Interviewer: How does a small protein grip a surface where arginines and lysines sit among proline-rich loops, mixing charge with greasy rings and exposed backbone? That is the problem posed by this KANL3/Tex30 alpha/beta hydrolase-like domain-containing protein from Actinomycetota.

The target sequence is MKPKGLILFHGAGGNRDHGTFLDIERLIDIPILRYNFAYREANAKRPPPRADRLIEEVGEVAASFAEKLSVPQSSLVIGGRSMGGRVASMAVANGLPARGLVLLSYPFHPPGKPESLRVNHLHRIRRPTILISGDRDPFGSPQLLRHYAKWISSEVSIHILDGQNHNPKDTSKIIGPLFKWLYSLR

The starting minibinder, 64 residues long, is MSKEELDQFDWYLADLRGIFRKNFSDAIKDIASKEEREKLKKIGFAAYDEKLKEKKKVYLEENP

Folding the sequences together gives this model.
Amino acid sequence: MKPKGLILFHGAGGNRDHGTFLDIERLIDIPILRYNFAYREANAKRPPPRADRLIEEVGEVAASFAEKLSVPQSSLVIGGRSMGGRVASMAVANGLPARGLVLLSYPFHPPGKPESLRVNHLHRIRRPTILISGDRDPFGSPQLLRHYAKWISSEVSIHILDGQNHNPKDTSKIIGPLFKWLYSLR
Amino acid sequence: MSKEELDQFDWYLADLRGIFRKNFSDAIKDIASKEEREKLKKIGFAAYDEKLKEKKKVYLEENP
């Protein structure tokens, strides 16, 4: 099924105006929602709440955007950058309908705690998933990506960006793989 | 404060750090000398890292 829309969730310190999100919206020809979590709308300086509250919000936003577009939620691709991608992946793992999942700079562990892996939910993901991360990302090495992507119970596309960190500079290296992957979902 | 809340705050600091480093690098990219750019990055990145350490210290004091 061809994707009918895409929802993008920002990282913990970010917002809807992240440059990668703006470039995705400009260059990819499907309806795009760049979403600001409620905590970001309420206070630009406030840190994020617990993940379970963000996961609930992901579900509400997906239902609302599907209703706005008059499409089933299962036709929407969802995902995001860093924290935003992680909470979207947890919502999908918990049964949220989606066409596919986009994980930009997936944060496998918190800063300074490489043993505290955020992977337990990945085996419950049954939707096509794309992972795009820099090879110098301190929170998600290529080894972690290749190892834990195998836990996802569906097709996984992995793109490791040469010389990039947790905030890749060259969005063309993200847009190309993302476009090809979205088109492949026919 | 729970381990999960502390981890979320550490993610928040990591995002702030990345946003600063990108913006700082962009602001100085037109300086011709690569050596001067790297010197400025060391100074600016270190100063901001100290600001983030203080931000975490205040957060922990306010959320014991």

Designer: The binder meets the site with its first helix. Every structure and binding verdict here is computed, not measured. Each step makes replacements in the parent sequence, the best binder so far.

Interviewer: Should Gln8 to Ala with Phe9 to Met bind worse than the starting sequence?

Designer: Yes, it is predicted to be worse. Ala8 still touches target Pro48 but loses glutamine's hydrogen bonds to Arg86 and the Pro49 backbone, while Met9 only grazes target Pro47. Either loss could matter. The parent stays.

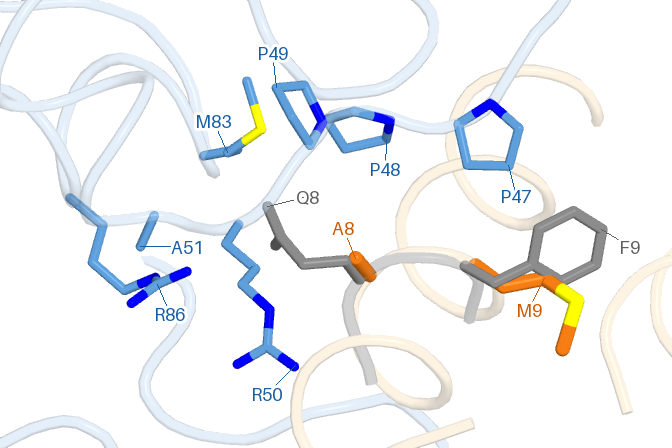
Gln8 to Ala and Phe9 to Met near target Pro47, Pro48 and Arg86, with old side chains gray, new ones orange and target residues blue. Each close-up shows one of several predicted models, with close polar atoms joined by dashes; the text follows the consensus of the predictions, so the two can differ.

Interviewer: Which way does binding move with Trp11 to Glu and Ile19 to Leu?

Designer: Upward, in the prediction. Trp11 lies against the target's Pro107 to Pro111 stretch. Glu11 keeps Pro107, adds Met83 and Phe139, and forms salt bridges with Arg86 and Arg118, whose charge a carboxylate plausibly suits. Leu19 also sits closer to target Gly13. Both enter the parent sequence.

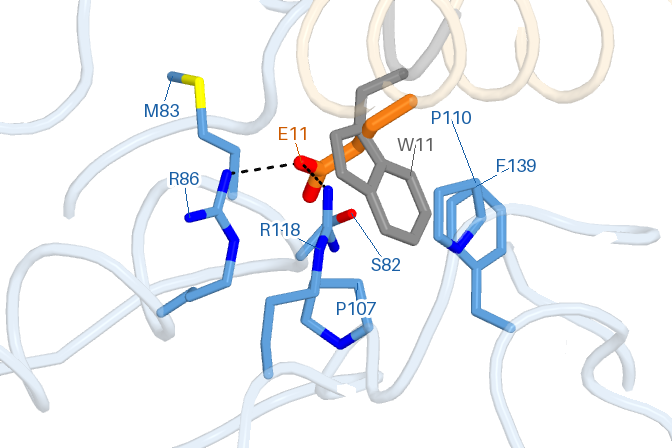
Trp11 to Glu among target Met83, Arg86, Pro107, Arg118 and Phe139.

Interviewer: Should I expect a boost from Gln8 to Leu with Ala14 to Gln?

Designer: No, expect a steep decline, with no reliable model of the complex. Leucine cannot make Gln8's hydrogen bonds, and glutamine may crowd the spot where Ala14 meets target Pro111 and Phe139. Neither is kept.

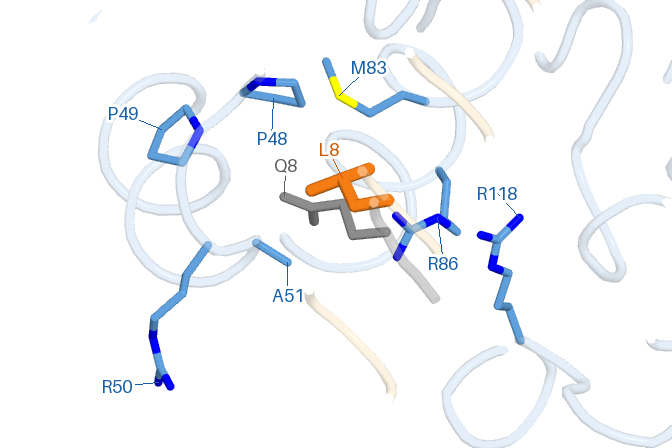
Gln8 to Leu near target Pro48, Pro49 and Ala51.

Interviewer: Does Glu4 to Asp with Asp7 to Ser gain or lose affinity?

Designer: It is predicted to lose a great deal. Glu4 hardly engages the target, but Asp7 touches Pro110, pairs with Lys113 and hydrogen-bonds to Ser116. Ser7 trades those for a hydrogen bond to target Arg118, probably a poor exchange. The parent stays.

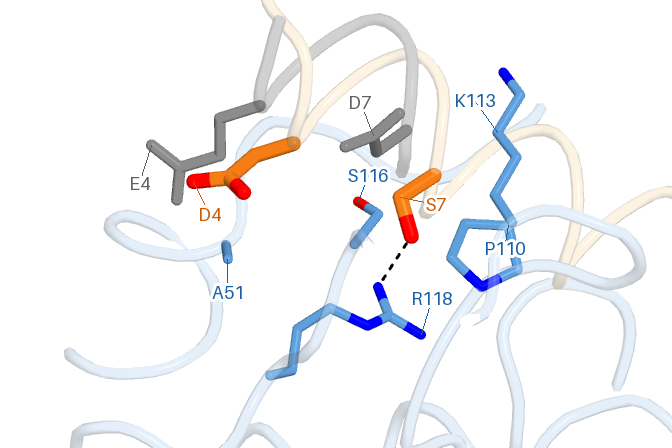
Asp7 to Ser and Glu4 to Asp near target Ala51, Lys113, Ser116 and Arg118.

Interviewer: Is the target held more firmly after Asp10 to Gly and Lys55 to Asn?

Designer: No, far less firmly by prediction, and the binder cannot be placed with confidence. Asp10's salt bridge to target Lys113 goes, and glycine may destabilize the helix. Lys55, on the second helix, only brushes target Lys45 in the parent, which stays.

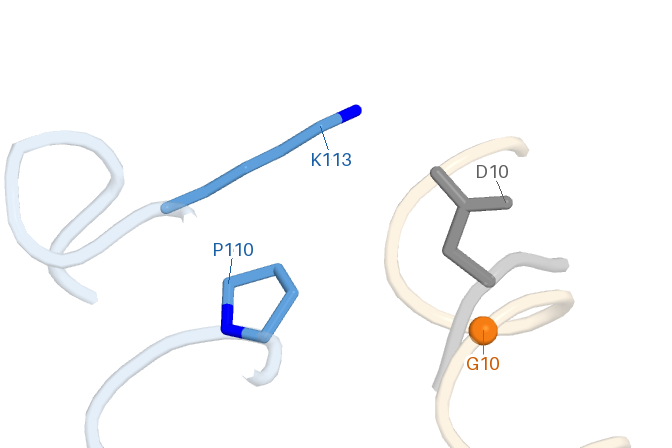
Asp10 to Gly beside target Pro110 and Lys113.

Interviewer: Do Asp10 to Glu and Glu11 to Tyr push affinity up or down?

Designer: Sharply down, in the model. Tyr11 makes broad contact around target His109 and Pro110 but gives up the arginine salt bridges, and Glu10 scarcely meets Lys113. Bulk apparently does not make up for charge pairing. Both are dropped.

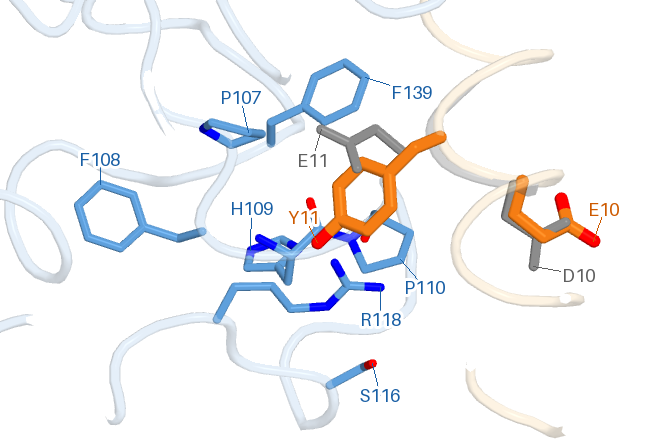
Glu11 to Tyr and Asp10 to Glu near target His109, Pro110 and Arg118.

Interviewer: Should Asp10 to Tyr with Tyr12 to Glu bind worse than the parent?

Designer: Yes, far worse is the prediction, with no dependable pose. Tyr12 spans target Ala12, Gly13, Pro47 and Pro48, a surface that probably suits a ring better than a charge. Tyr10, which removes the Lys113 pairing, may contribute. Neither carries forward.

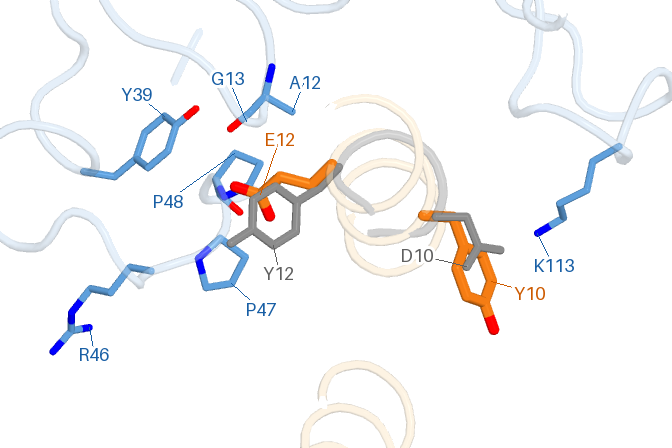
Tyr12 to Glu and Asp10 to Tyr, overlaid on the parent's pose, near target Pro47, Pro48 and Lys113.

Interviewer: What direction does binding take with Asp10 to Leu and Lys22 to Asp?

Designer: Upward, as computed. Leu10 only skims target Pro110 and Lys113, so that salt bridge seems dispensable. Lys22 has little contact, whereas Asp22 hydrogen-bonds to target Asn167 and lies against Lys169, where a negative charge is plausibly more welcome. This becomes the parent sequence.

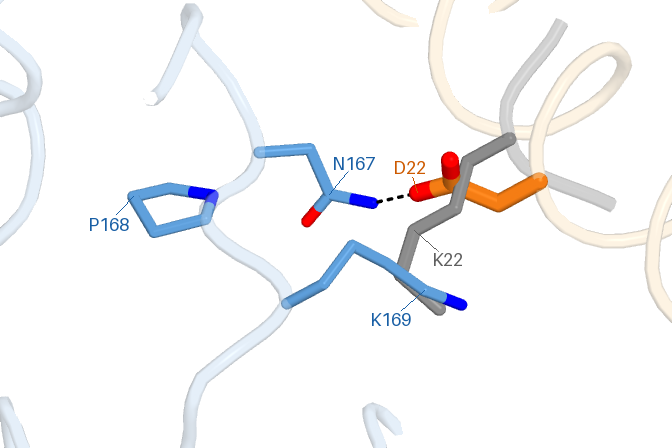
Lys22 to Asp beside target Asn167, Pro168 and Lys169.

Interviewer: Is a boost likely from Glu11 to Asp with Asp22 to Tyr?

Designer: No, a large decline is predicted, and the pose becomes uncertain. Asp11 keeps the charge but may be too short to bridge target Arg86 and Arg118, while Tyr22 removes the acid beside Lys169. The parent stays.

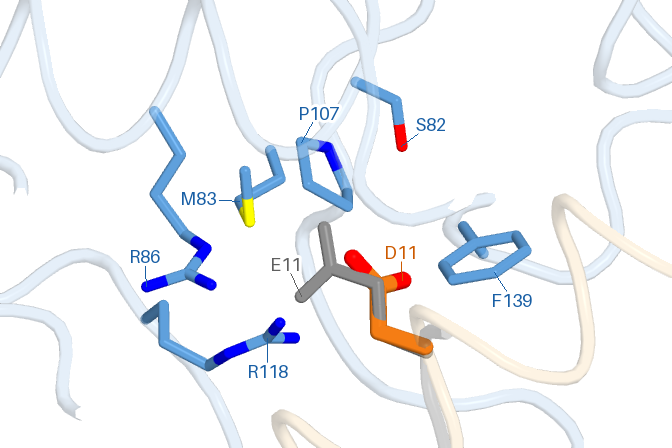
Glu11 to Asp, overlaid on the parent's pose, near target Arg86 and Arg118.

Interviewer: Is affinity gained or lost with Gln8 to Met and Glu50 to Lys?

Designer: Gained, the model says. Met8 surrenders the hydrogen bonds to target Pro49 and Arg86 but nestles against Pro48, Ala51 and Met83. Its flexible, unbranched chain may fit where leucine does not. Binder position 50, on the second helix, makes no lasting contact either way. Both join the parent sequence.

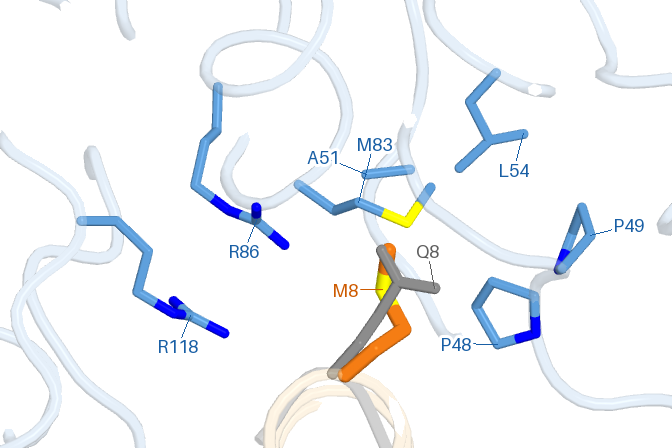
Gln8 to Met among target Pro48, Ala51 and Met83.

Interviewer: Do Met1 to Pro and Lys3 to Glu give a firmer hold?

Designer: No, a weaker one is predicted. Position 1 has no stable contact before or after. Glu3 loses lysine's hydrogen bond to target Ser116 and hardly reaches Lys113, and Asp22's salt bridge to target Lys169 also lapses. Neither is kept.

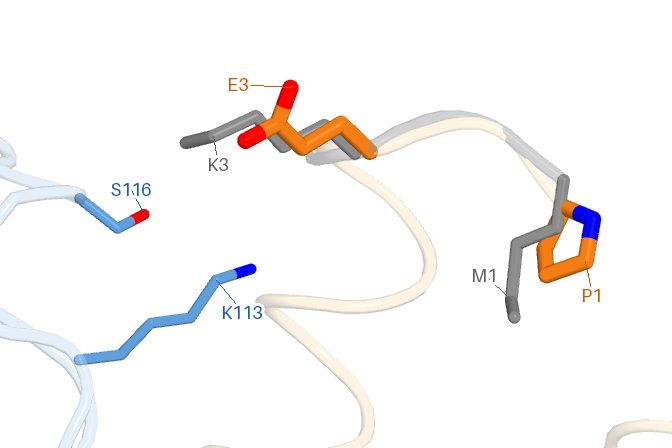
Lys3 to Glu and Met1 to Pro, with target Lys113 and Ser116.

Interviewer: Is affinity up or down with Phe9 to Tyr and Glu11 to Leu?

Designer: Down, by prediction. Tyr9 keeps target Pro47. Leu11 keeps Met83, Pro107 and Phe139 but loses the arginine salt bridges and a hydrogen bond to the Met83 backbone. Binder Asp7 takes over the arginines at the cost of Lys113, apparently an incomplete rescue. The parent stays.

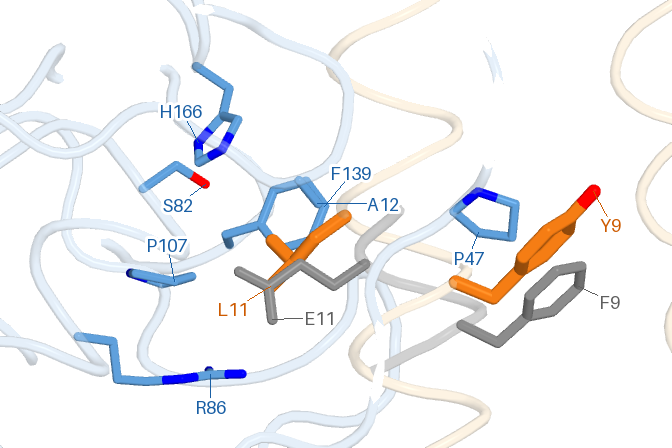
Glu11 to Leu and Phe9 to Tyr near target Pro47, Arg86, Pro107 and Phe139.

Interviewer: Should Lys3 to Glu with Val58 to Lys bind worse?

Designer: No, it is predicted to bind about the same. Glu3 exchanges the hydrogen bond to target Ser116 for a salt bridge with Lys113, and position 58 stays clear of the interface. Glu3 alone therefore may not explain the decline seen alongside Pro1. The parent is unchanged.

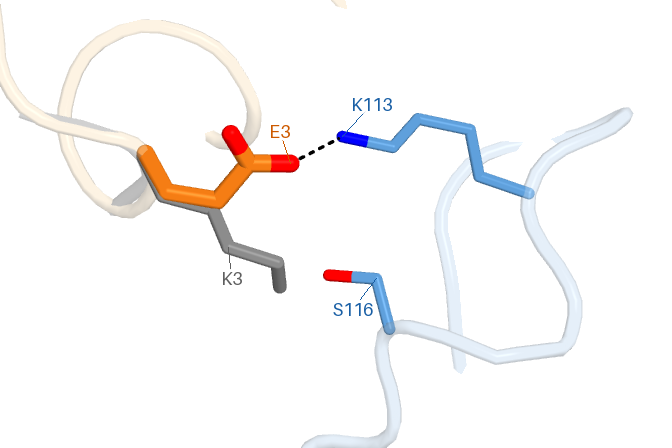
Lys3 to Glu beside target Lys113 and Ser116.

Interviewer: Which way does binding go with Phe9 to Met and Tyr12 to Asp?

Designer: Far downward in the prediction, without a trustworthy pose. Both rings that cover target Pro47 are gone, including Tyr12 with its hydrogen bond to the Lys45 backbone. A small acid probably cannot cover that loop. Both are dropped.

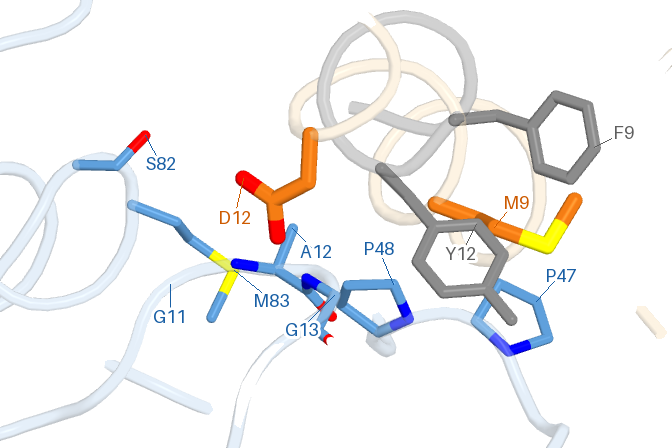
Tyr12 to Asp and Phe9 to Met, overlaid on the parent's pose, near target Gly13, Pro47 and Pro48.

Interviewer: Should I expect a boost from Met8 to Gln with Leu19 to Glu?

Designer: No, expect a large decline. Gln8 regains its hydrogen bonds but loses target Ala51. Glu19 leaves target Gly13 to pair with Lys45, and binder Leu16 loses Gly13 too. The nonpolar contacts seem worth more than these polar ones. The parent stays.

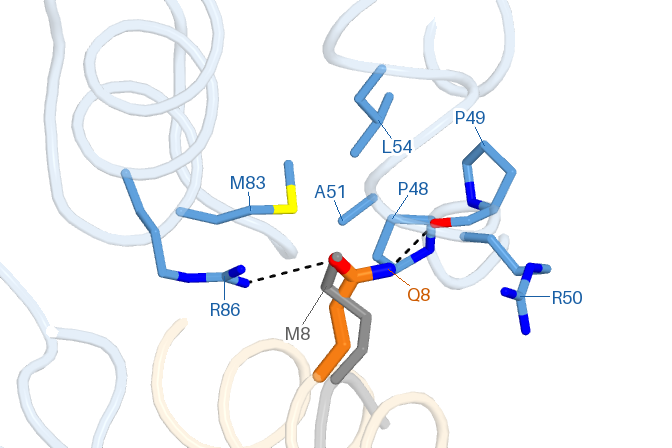
Met8 to Gln near target Pro49, Ala51, Met83 and Arg86.

Interviewer: Does Tyr12 to Met with Ala14 to Val gain or lose affinity?

Designer: It loses heavily, as modelled. Met12 retains target Ala12, Pro47 and Pro48 but misses Gly13, Arg46 and the Lys45 backbone. Val14 keeps Phe139 but not Pro111. Hydrophobicity alone seems insufficient, and neither is kept.

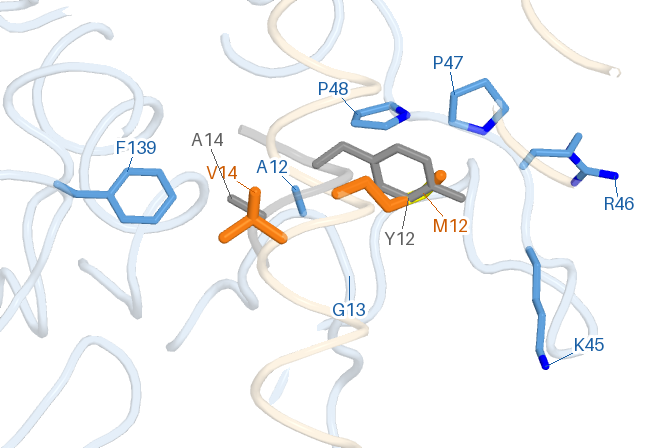
Tyr12 to Met and Ala14 to Val near target Lys45, Pro47, Pro48 and Phe139.

Interviewer: Is the grip firmer with Asp7 to Asn and Glu11 to Gln?

Designer: No, it is predicted to be much weaker. The amides keep similar shapes and much of the packing, and Gln11 adds a hydrogen bond to target Ser82. But their salt bridges to Lys113, Arg86 and Arg118 vanish, suggesting that charge itself matters. The parent stays.

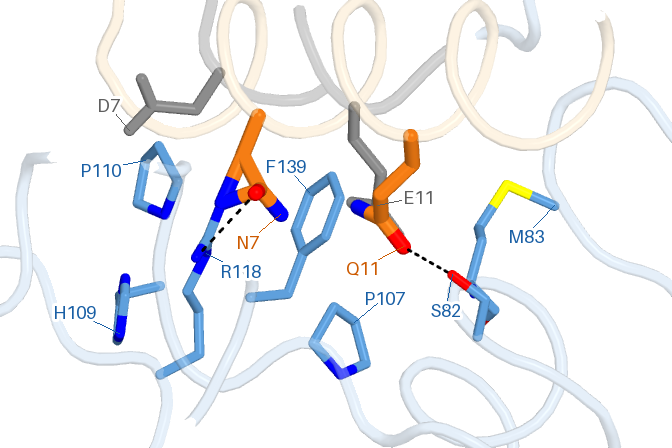
Glu11 to Gln and Asp7 to Asn near target Ser82, Met83, Pro110 and Arg118.

Interviewer: Do Lys3 to Leu and Glu11 to Asn send affinity up or down?

Designer: Steeply down, in the prediction. Leu3 lets go of target Ser116. Asn11, short and neutral, keeps only a hydrogen bond to Arg118. Binder Asp7 again turns to the arginines, abandoning Pro110 and Lys113. Neither carries forward.

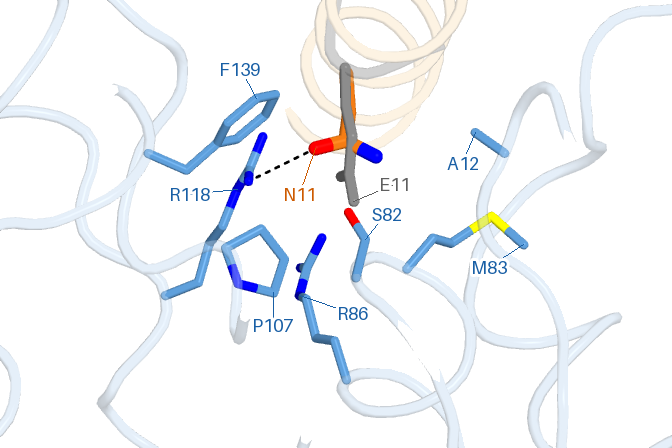
Glu11 to Asn near target Met83, Arg86, Arg118 and Phe139.

Interviewer: Which design comes out best?

Designer: The one carrying Met8, Leu10, Glu11, Leu19, Asp22 and Lys50. It has a confidently modelled interface and is predicted to bind far better than the start.

Its sequence is MSKEELDMFLEYLADLRGLFRDNFSDAIKDIASKEEREKLKKIGFAAYDKKLKEKKKVYLEENP

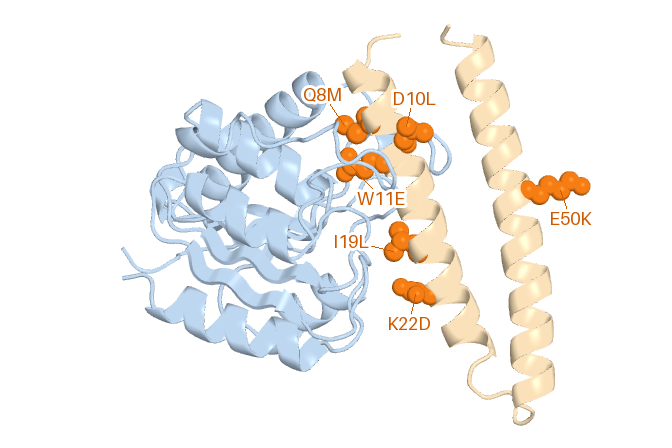
The final complex, with the target pale blue, the binder pale orange and side chains that differ from the start as orange spheres.

Interviewer: What does this target want from a binder?

Designer: Replacements come in pairs, so individual credit is inferred, but the predictions favor well-placed acids among nonpolar contacts along one helix. Glu11 offers both reach and charge for target Arg86 and Arg118. Asp7 serves target Lys113 and Ser116, Asp22 serves Asn167 and Lys169, and Asp15, never varied, pairs with Arg81.

They also favor the rings of Tyr12 and Phe9 over the target's Pro47 loop, flexible Met8 against Ala51 and Met83, small Ala14 by Pro111 and Phe139, and Leu19 on Gly13. Position 3 appears to accept either charge, and position 10 needs no salt bridge.

The predictions argue against neutralizing Asp7, shortening or neutralizing Glu11, enlarging Ala14, introducing glycine at position 10, and placing acids at 12 or 19, however positive the surrounding site looks.